Researcher: The target is an MCM AAA-lid domain-containing protein from Bilateria, possibly just one domain of it. Its site is mostly helical, mixing nonpolar and charged side chains.

Target sequence: MVPEALNDYITGAYVEMRKEARNSKNMTFTSARTLLAILRLSTALARLRLAEVVEKEDVNEAMRLMEMSKDSLNASQEHTRVQNITDQVFAVIRDMVAESGVRSVKMSDVRERCISKGFKPDNVDECVEEYEDLNVWQVNAAKTRLTFI

The starting design, a 93-residue minibinder: SAEDELREGLERLREGLEGGEPPTDALERFMPVYWTAMAEEAERLEEAAEDGDDDDEDEFEEFERLEERYWREFMEVVDDAAERRRRRLRRAQ

Structure prediction before any mutation:
């Protein structure tokens, strides 16, 4: 059971945690689910402490567990998101080559096409480097043309 | 699967708590497993929504149902562990 006196404490702590997530652009948790999770974790911690009433220390620990889980989840989601972006950029480049019928494309055309589809220049550079390391294509020394092997 | 990963995580949580592991340590191990599983389910449901003519209403309701089920199972593990701890303390008194 969460005392009414802790409701304001929990709400205030939640607002501060939400501000930090917004600043880091972490959009994984919704406000309602996050608040409910804090309440549920606080209750669980109190029960494991064999207490009938949730205390501030239970709420503080619940919030710490949420922050830790958020950091772990963000790392996992960021890795998957980056891989998905790289695969998407590769598909664009592959399609450009398929359209032309030539195994080579200008890097300026690759960048222009990818930017027009909403990718960032860093996304393109990361994809080109990764697949060059895998010997899927080669970039000339001037970095002006990409040629499929 | 996400459900298999969650089930395994809950079993490890139960074993840790029953074996006397501090609740904070056990939850630190469990919570990333839980949130990873829920993120996988959310991603799966979002992909299904983008591929179909679905309304976000069905996606939202299914996610809520899964979340509620997983929290219920989690609380069952917690309640069982708390009851076991209570019995130990009564015997010691």
């Amino acid at each position: 059971m969460v005392p009414e006196a802790l409701n304001d404490y929990i709400t205030g702590a939640y607002v501060e945690m939400r501000k930090e997530a917004r600043n880091s652009k972490n959009m994984t948790f919704t406000s309602a689910r996050t608040l409910l999770a804090i309440l549920r974790l606080s209750t669980a911690l109190a029960r494991l402490r064999l207490a009938e009433v949730v205390e501030k220390e239970d709420v503080n620990e619940a919030m710490r567990l949420m922050e830790m889980s958020k950091d772990s989840l963000n790392a996992s989601q960021e890795h998957t998101r980056v891989q998905n972006i790289t695969d998407q950029v590769f598909a664009v480049i592959r399609d450009m080559v398929a359209e032309s019928g030539v195994r080579s494309v200008k890097m300026s055309d690759v960048r222009e096409r990818c930017i027009s589809k909403g990718f960032k220049p860093d996304n393109v550079d990361e994809c080109v480097e990764e697949y060059e390391d895998l010997n899927v294509w080669q970039v000339n020394a001037a970095k002006t043309r990409l040629t499929f092997i | 699967s996400a459900e298999d990963e969650l089930r395994e995580g809950l079993e490890r949580l139960r074993e840790g708590l029953e074996g006397g592991e501090p609740p904070t340590d056990a939850l630190e191990r469990f919570m990333p497993v839980y949130w990873t599983a829920m993120a996988e389910e959310a991603e799966r449901l979002e992909e299904a929504a983008e591929d179909g003519d679905d309304d976000d209403e069905d996606e939202f309701e299914e996610f809520e149902r899964l979340e509620e089920r997983y929290w219920r199972e989690f609380m069952e593990v917690v309640d069982d562990a708390a009851e076991r701890r209570r019995r130990r303390l009564r015997r010691a008194q």

Modeller: All structures and outcomes here are computed rather than measured, so real binding may differ. Each step makes substitutions in the best binder so far, the parent sequence, and is compared with it.

Researcher: True or false: Leu27Ala+Glu28Lys+Glu67Gln binds about as well as the parent sequence.

Modeller: False; predicted binding is far worse, with no reliable pose. In the parent, Leu27 rests on target Leu45 and Leu65, while Glu28 and Glu67 form salt bridges with target Arg64 and Arg33. Any of these losses could matter.

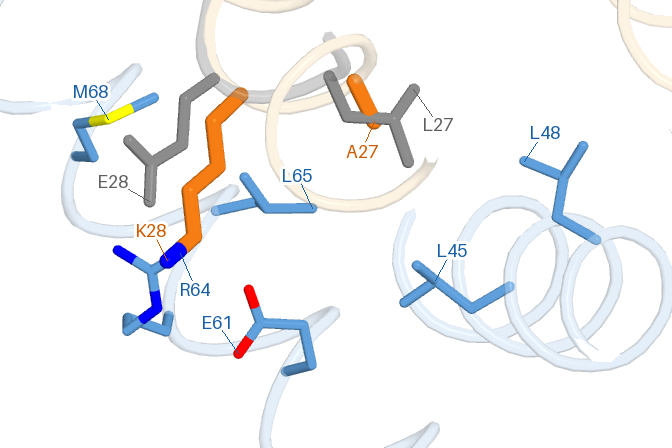
Glu28Lys+Leu27Ala overlaid on the parent pose near target Leu45, Arg64 and Leu65, with old side chains gray, new ones orange and target residues blue. Throughout, dashed lines are the polar contacts of just the one model drawn; the text goes by what most predictions agree on, which may be fewer bonds.

Researcher: Should Trp71Glu+Val78Tyr be avoided?

Modeller: Yes, predicted binding drops sharply, leaving the pose uncertain. Trp71 covers target Ala37, Arg40 and Leu41, and Val78 meets target Ala44 and Leu48. This largely nonpolar surface may tolerate neither added charge nor bulk.

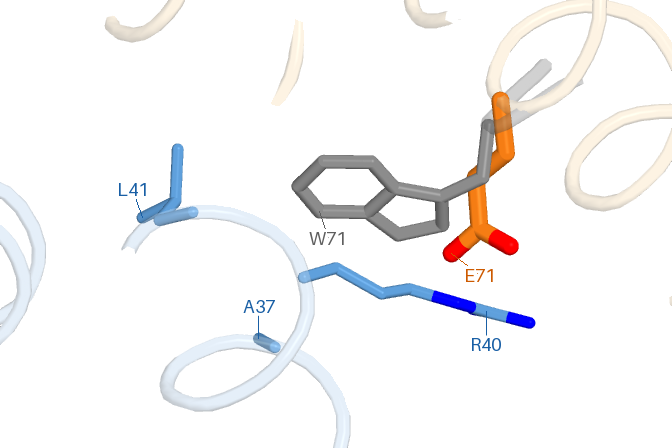
Trp71Glu overlaid on the parent pose near target Ala37, Arg40 and Leu41.

Researcher: Rate Thr24Tyr+Glu64Gln+Val78Gln for affinity: positive, negative or null?

Modeller: Strongly negative, the prediction says, without a dependable pose. Thr24 lies against target Glu61, and Glu64 only grazes target Arg33. Enlarging position 24 or making position 78 polar could be responsible.

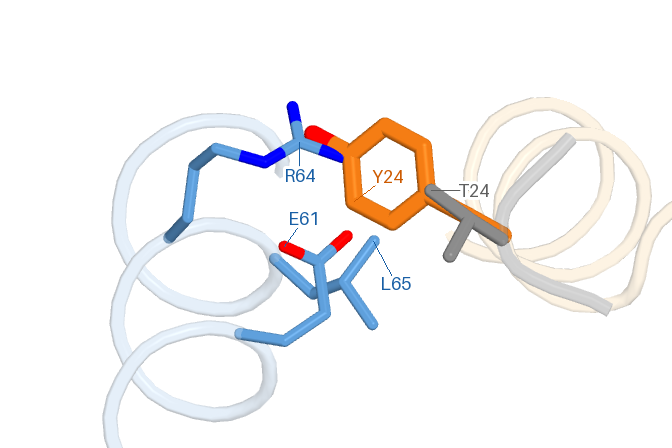
Thr24Tyr overlaid on the parent pose near target Glu61, Arg64 and Leu65.

Researcher: Glu43Asn+Val78Tyr and the parent sequence bind about equally. True?

Modeller: False; modelled binding is far worse, and placement is unclear. Glu43 has no lasting target contact, so I suspect tyrosine crowds target Ala44 and Leu48, where valine fits.

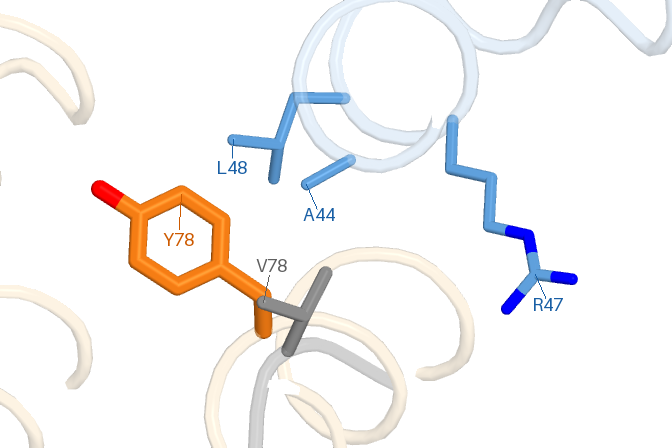
Val78Tyr beside target Ala44, Arg47 and Leu48.

Researcher: Should I avoid Glu28Leu+Ala82Glu+Arg86Val?

Modeller: Yes, expected binding falls steeply, with no trustworthy pose. Leucine cannot keep Glu28's salt bridge to target Arg64, and Glu82 could bring charge near target Leu48 and Leu50. Arg86 only brushes the latter. No single cause is isolated.

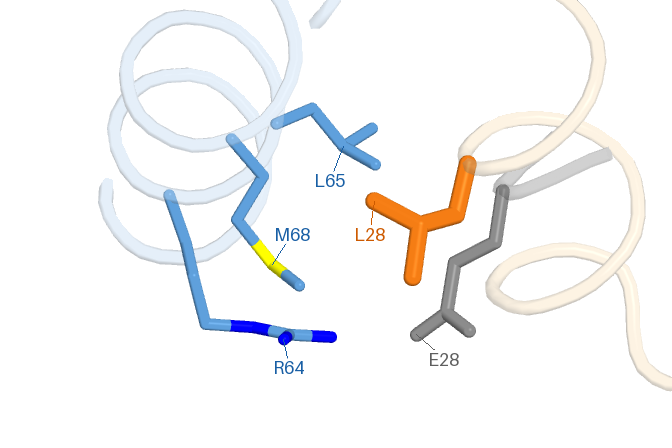
Glu28Leu beside target Arg64, Leu65 and Met68.

Researcher: How does Glu28Ser+Phe63Asp+Trp71Leu rate?

Modeller: Negative for predicted affinity. Asp63 gains a salt bridge to target Arg33, but Ser28 loses the one to target Arg64, and Leu71 misses target Ala37 and Leu41. The new pairing apparently cannot offset the losses.

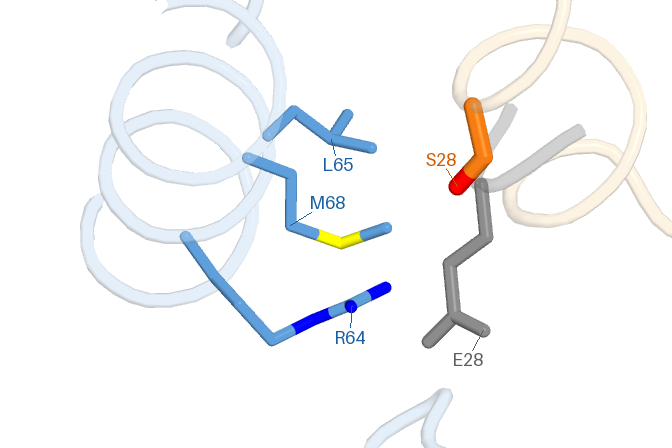
Glu28Ser beside target Arg64, Leu65 and Met68.

Researcher: True or false: Glu67Asp+Phe74Asp leaves binding about the same.

Modeller: False; computed binding is much weaker, and the pose unresolved. The shorter Asp67 may struggle to reach target Arg33, while Asp74 puts a charge where a ring covers target Ala44.

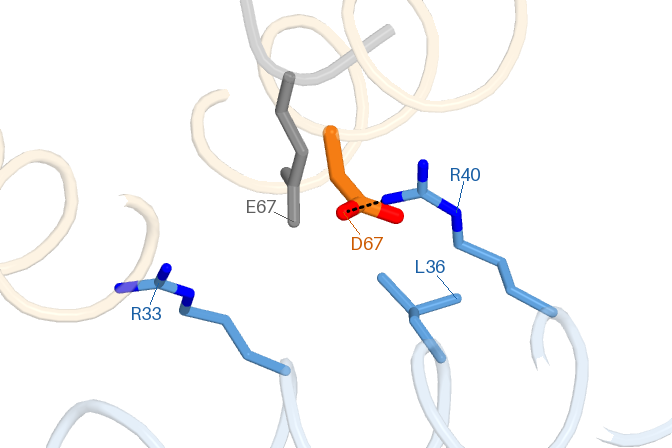
Glu67Asp near target Arg33, Leu36 and Arg40.

Researcher: Is Phe74Tyr+Val78Thr one to avoid?

Modeller: Yes, predicted binding drops greatly, with no convincing pose. Both parent residues touch target Ala44, and both replacements add hydroxyls, which may be costly to bury without hydrogen-bond partners.

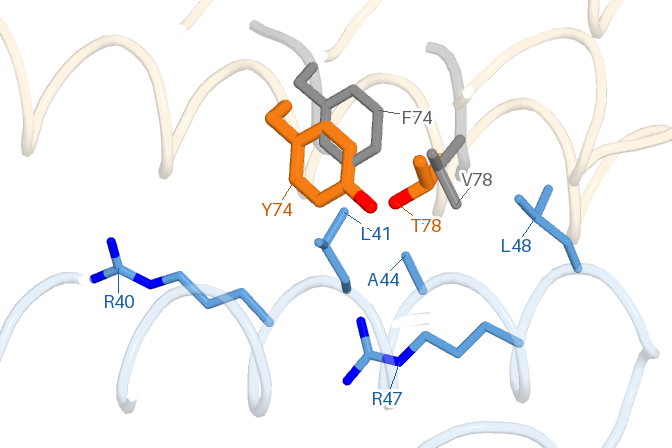
Val78Thr+Phe74Tyr near target Leu41, Ala44 and Leu48.

Researcher: Is Ala37Ser positive, negative or null?

Modeller: Null, by the prediction. Neither side chain keeps contact with the target, which probably explains it. The parent sequence stays.

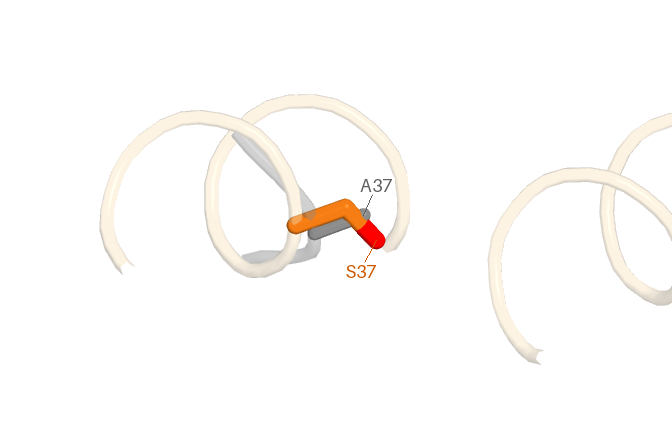
Ala37Ser, with no target residue close enough to draw.

Researcher: Trp35Gln binds about as well as the parent sequence. True or false?

Modeller: False; it is predicted to bind better and becomes the parent sequence. Tryptophan contacts target Phe29, Ala37, Met66 and Ser69. Glutamine hydrogen-bonds to that serine and leans on target Leu73, suggesting a polar partner suits this spot better than a bulky ring.

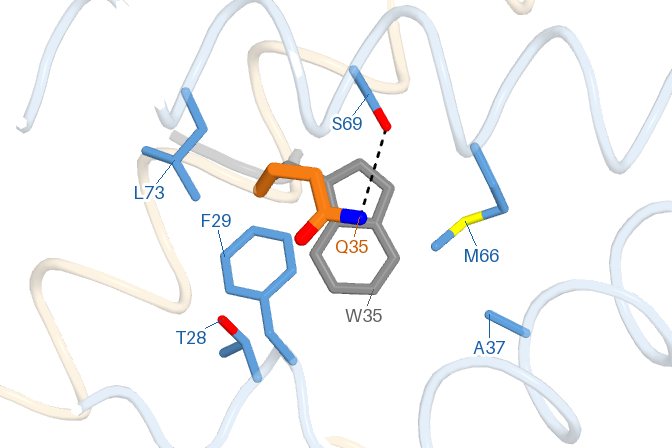
Trp35Gln among target Phe29, Met66, Ser69 and Leu73.

Researcher: Should Thr24Ser+Glu64Leu be avoided?

Modeller: No, it boosts predicted binding, and both substitutions carry forward. Ser24 hydrogen-bonds to target Glu61, which threonine simply rests against. Position 64 trades a salt bridge with target Arg33, present in this parent, for nonpolar contact with target Phe29. Either could help.

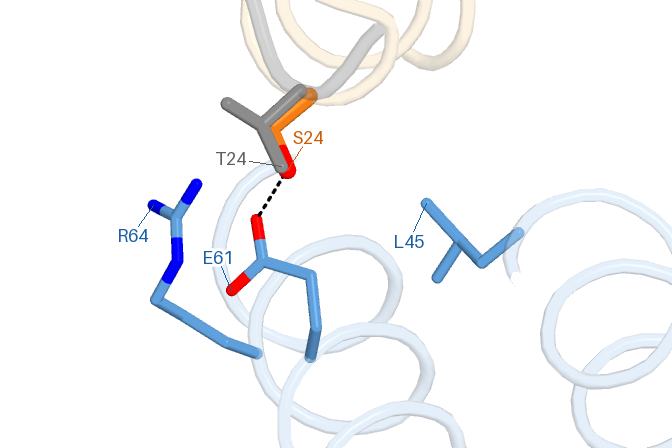
Thr24Ser near target Leu45, Glu61 and Arg64.

Researcher: Rate Thr36His for affinity.

Modeller: Most likely null, as modelled, so it is not kept. Threonine skims target Leu73, and histidine only skims target Leu73 and Ser76. Binder Phe60 loses contact with target Phe29 at no evident cost.

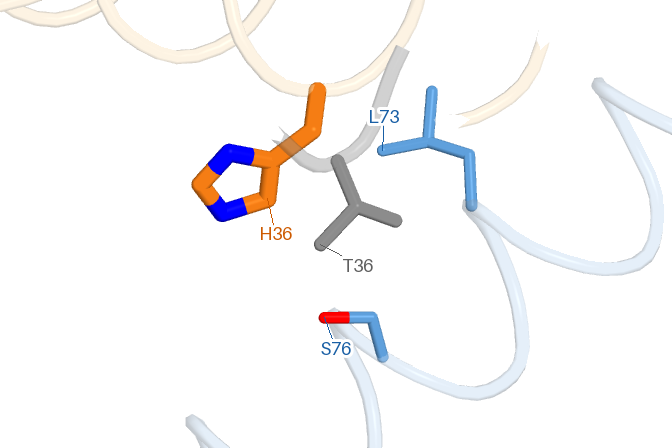
Thr36His near target Leu73 and Ser76.

Researcher: True or false: Leu64Val+Trp71Asp roughly matches the parent sequence.

Modeller: False; expected binding is worse. Asp71 forms a salt bridge with target Arg40 but leaves target Ala37 and Leu41, and Val64 misses target Phe29. Binder Gln35 also loses its hydrogen bond. These losses seem to outweigh the charge pairing.

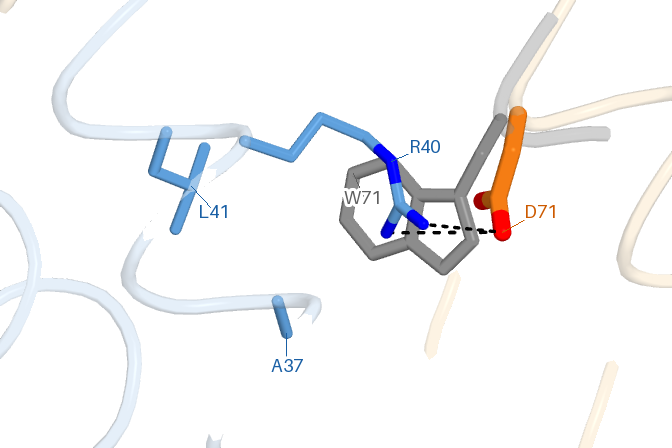
Trp71Asp beside target Ala37, Arg40 and Leu41.

Researcher: Should I avoid Met31Ile+Phe63Asp+Trp71Gln?

Modeller: Yes, modelled binding falls sharply. Ile31 keeps target Leu41 and adds target Leu65 and Ser69, while Asp63 and Gln71 make polar contacts with target Arg33 and Arg40. Losing aromatic cover over target Phe29, Ala37 and Leu41 plausibly costs more.

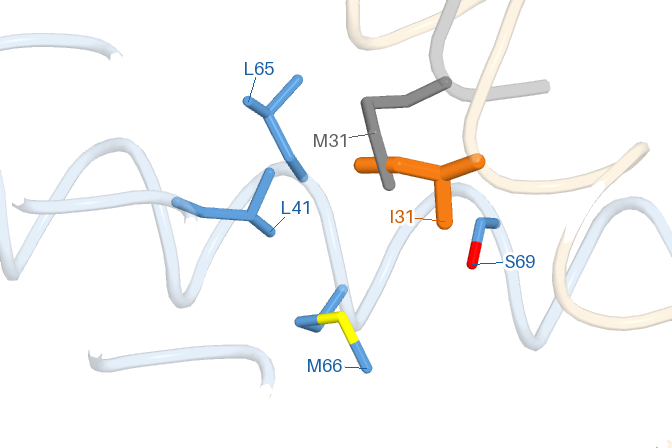
Met31Ile among target Leu41, Leu65, Met66 and Ser69.

Researcher: How does Thr36His+Gly52Arg+Tyr70Val rate?

Modeller: Positive for predicted affinity, and all three join the parent sequence. Their own contacts don't explain it: His36, neutral alone, grazes target Leu73, and positions 52 and 70 have no steady partner before or after. The effect may be indirect, since binder Tyr34 now hydrogen-bonds to target Arg33, and binder Leu45 and Glu46 engage target Met27 in a loop.

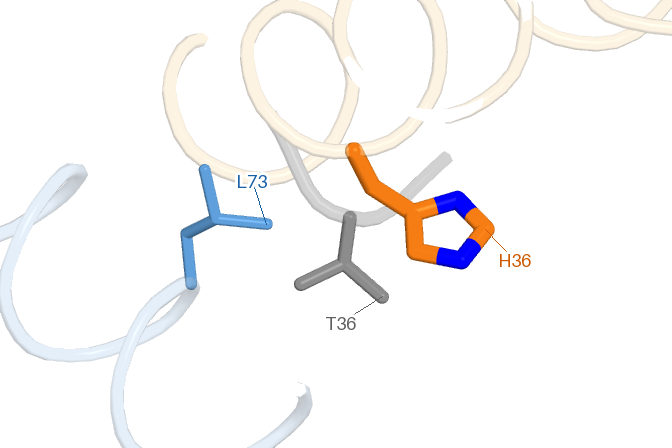
Thr36His beside target Leu73.

Researcher: Gln35His+Glu67Leu and the parent sequence bind about equally. True?

Modeller: False; predicted binding is far worse. His35 touches target Met66 but lacks the hydrogen bond to target Ser69. Leu67 still meets target Arg33, without a salt bridge. Those missing polar links may matter, as may lost contacts with target Met27.

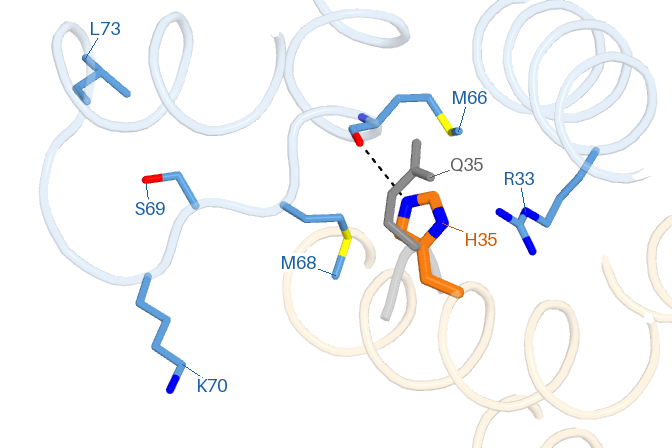
Gln35His near target Met66, Ser69 and Leu73.

Researcher: Should Val78Ile+Ala81Lys be avoided?

Modeller: Not necessarily; it is predicted to be neutral and is not kept. Isoleucine preserves valine's contacts with target Ala44 and Leu48, probably because it is similarly branched and nonpolar. Lys81 rests on that leucine, which alanine hardly reaches.

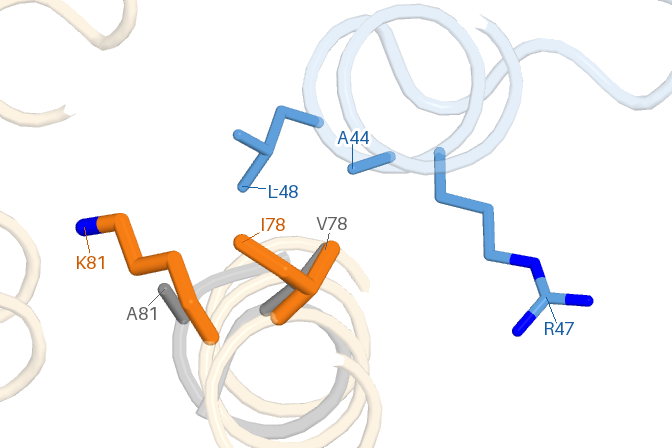
Val78Ile+Ala81Lys beside target Ala44, Arg47 and Leu48.

Researcher: Is Ser24Tyr+Pro32Tyr+Phe63Tyr positive, negative or null?

Modeller: Negative, as computed. Tyr24 gives up the hydrogen bond to target Glu61, Tyr32 leaves target Met68, and Tyr63 leaves target Met27. Binder Glu28 also loses its salt bridge, perhaps because the added rings displace its helix.

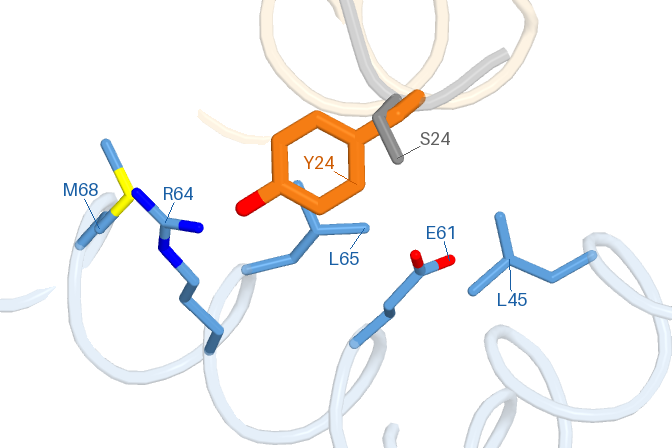
Ser24Tyr near target Glu61, Arg64 and Leu65.

Researcher: Which design is best overall?

Modeller: The one carrying Thr24Ser+Trp35Gln+Thr36His+Gly52Arg+Glu64Leu+Tyr70Val, predicted to bind far better than the start, with a confidently modelled interface.

Its sequence: SAEDELREGLERLREGLEGGEPPSDALERFMPVYQHAMAEEAERLEEAAEDRDDDDEDEFEEFLRLEERVWREFMEVVDDAAERRRRRLRRAQ

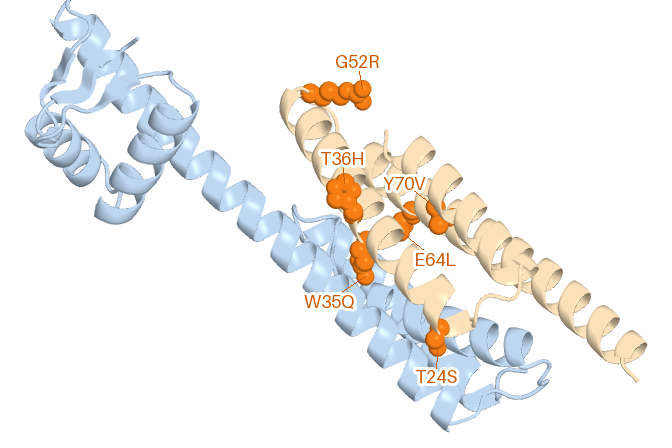
The final complex, with the target pale blue, the binder pale orange and side chains that differ from the start as orange spheres.

Researcher: What does this target want from a binder?

Modeller: The predictions favor a nonpolar center, with binder Leu27, Met31, Trp71, Phe74 and Val78 covering target Ala37, Leu41, Ala44, Leu45 and Leu48. Isoleucine also appears acceptable at 78. Around it they favor polar partners: binder Gln35 for target Ser69, Ser24 for target Glu61, and Glu28 and Glu67 for target Arg64 and Arg33. Binder Phe63 and Leu64 extend the packing to target Met27 and Arg18.

They disfavor polar or bulky residues at binder position 78, tyrosine at 24, and trading the rings at 63, 71 or 74 for smaller or charged side chains, even when a salt bridge forms. Only Gln35's benefit is isolated; the other preferences are inferred from contacts and combined substitutions.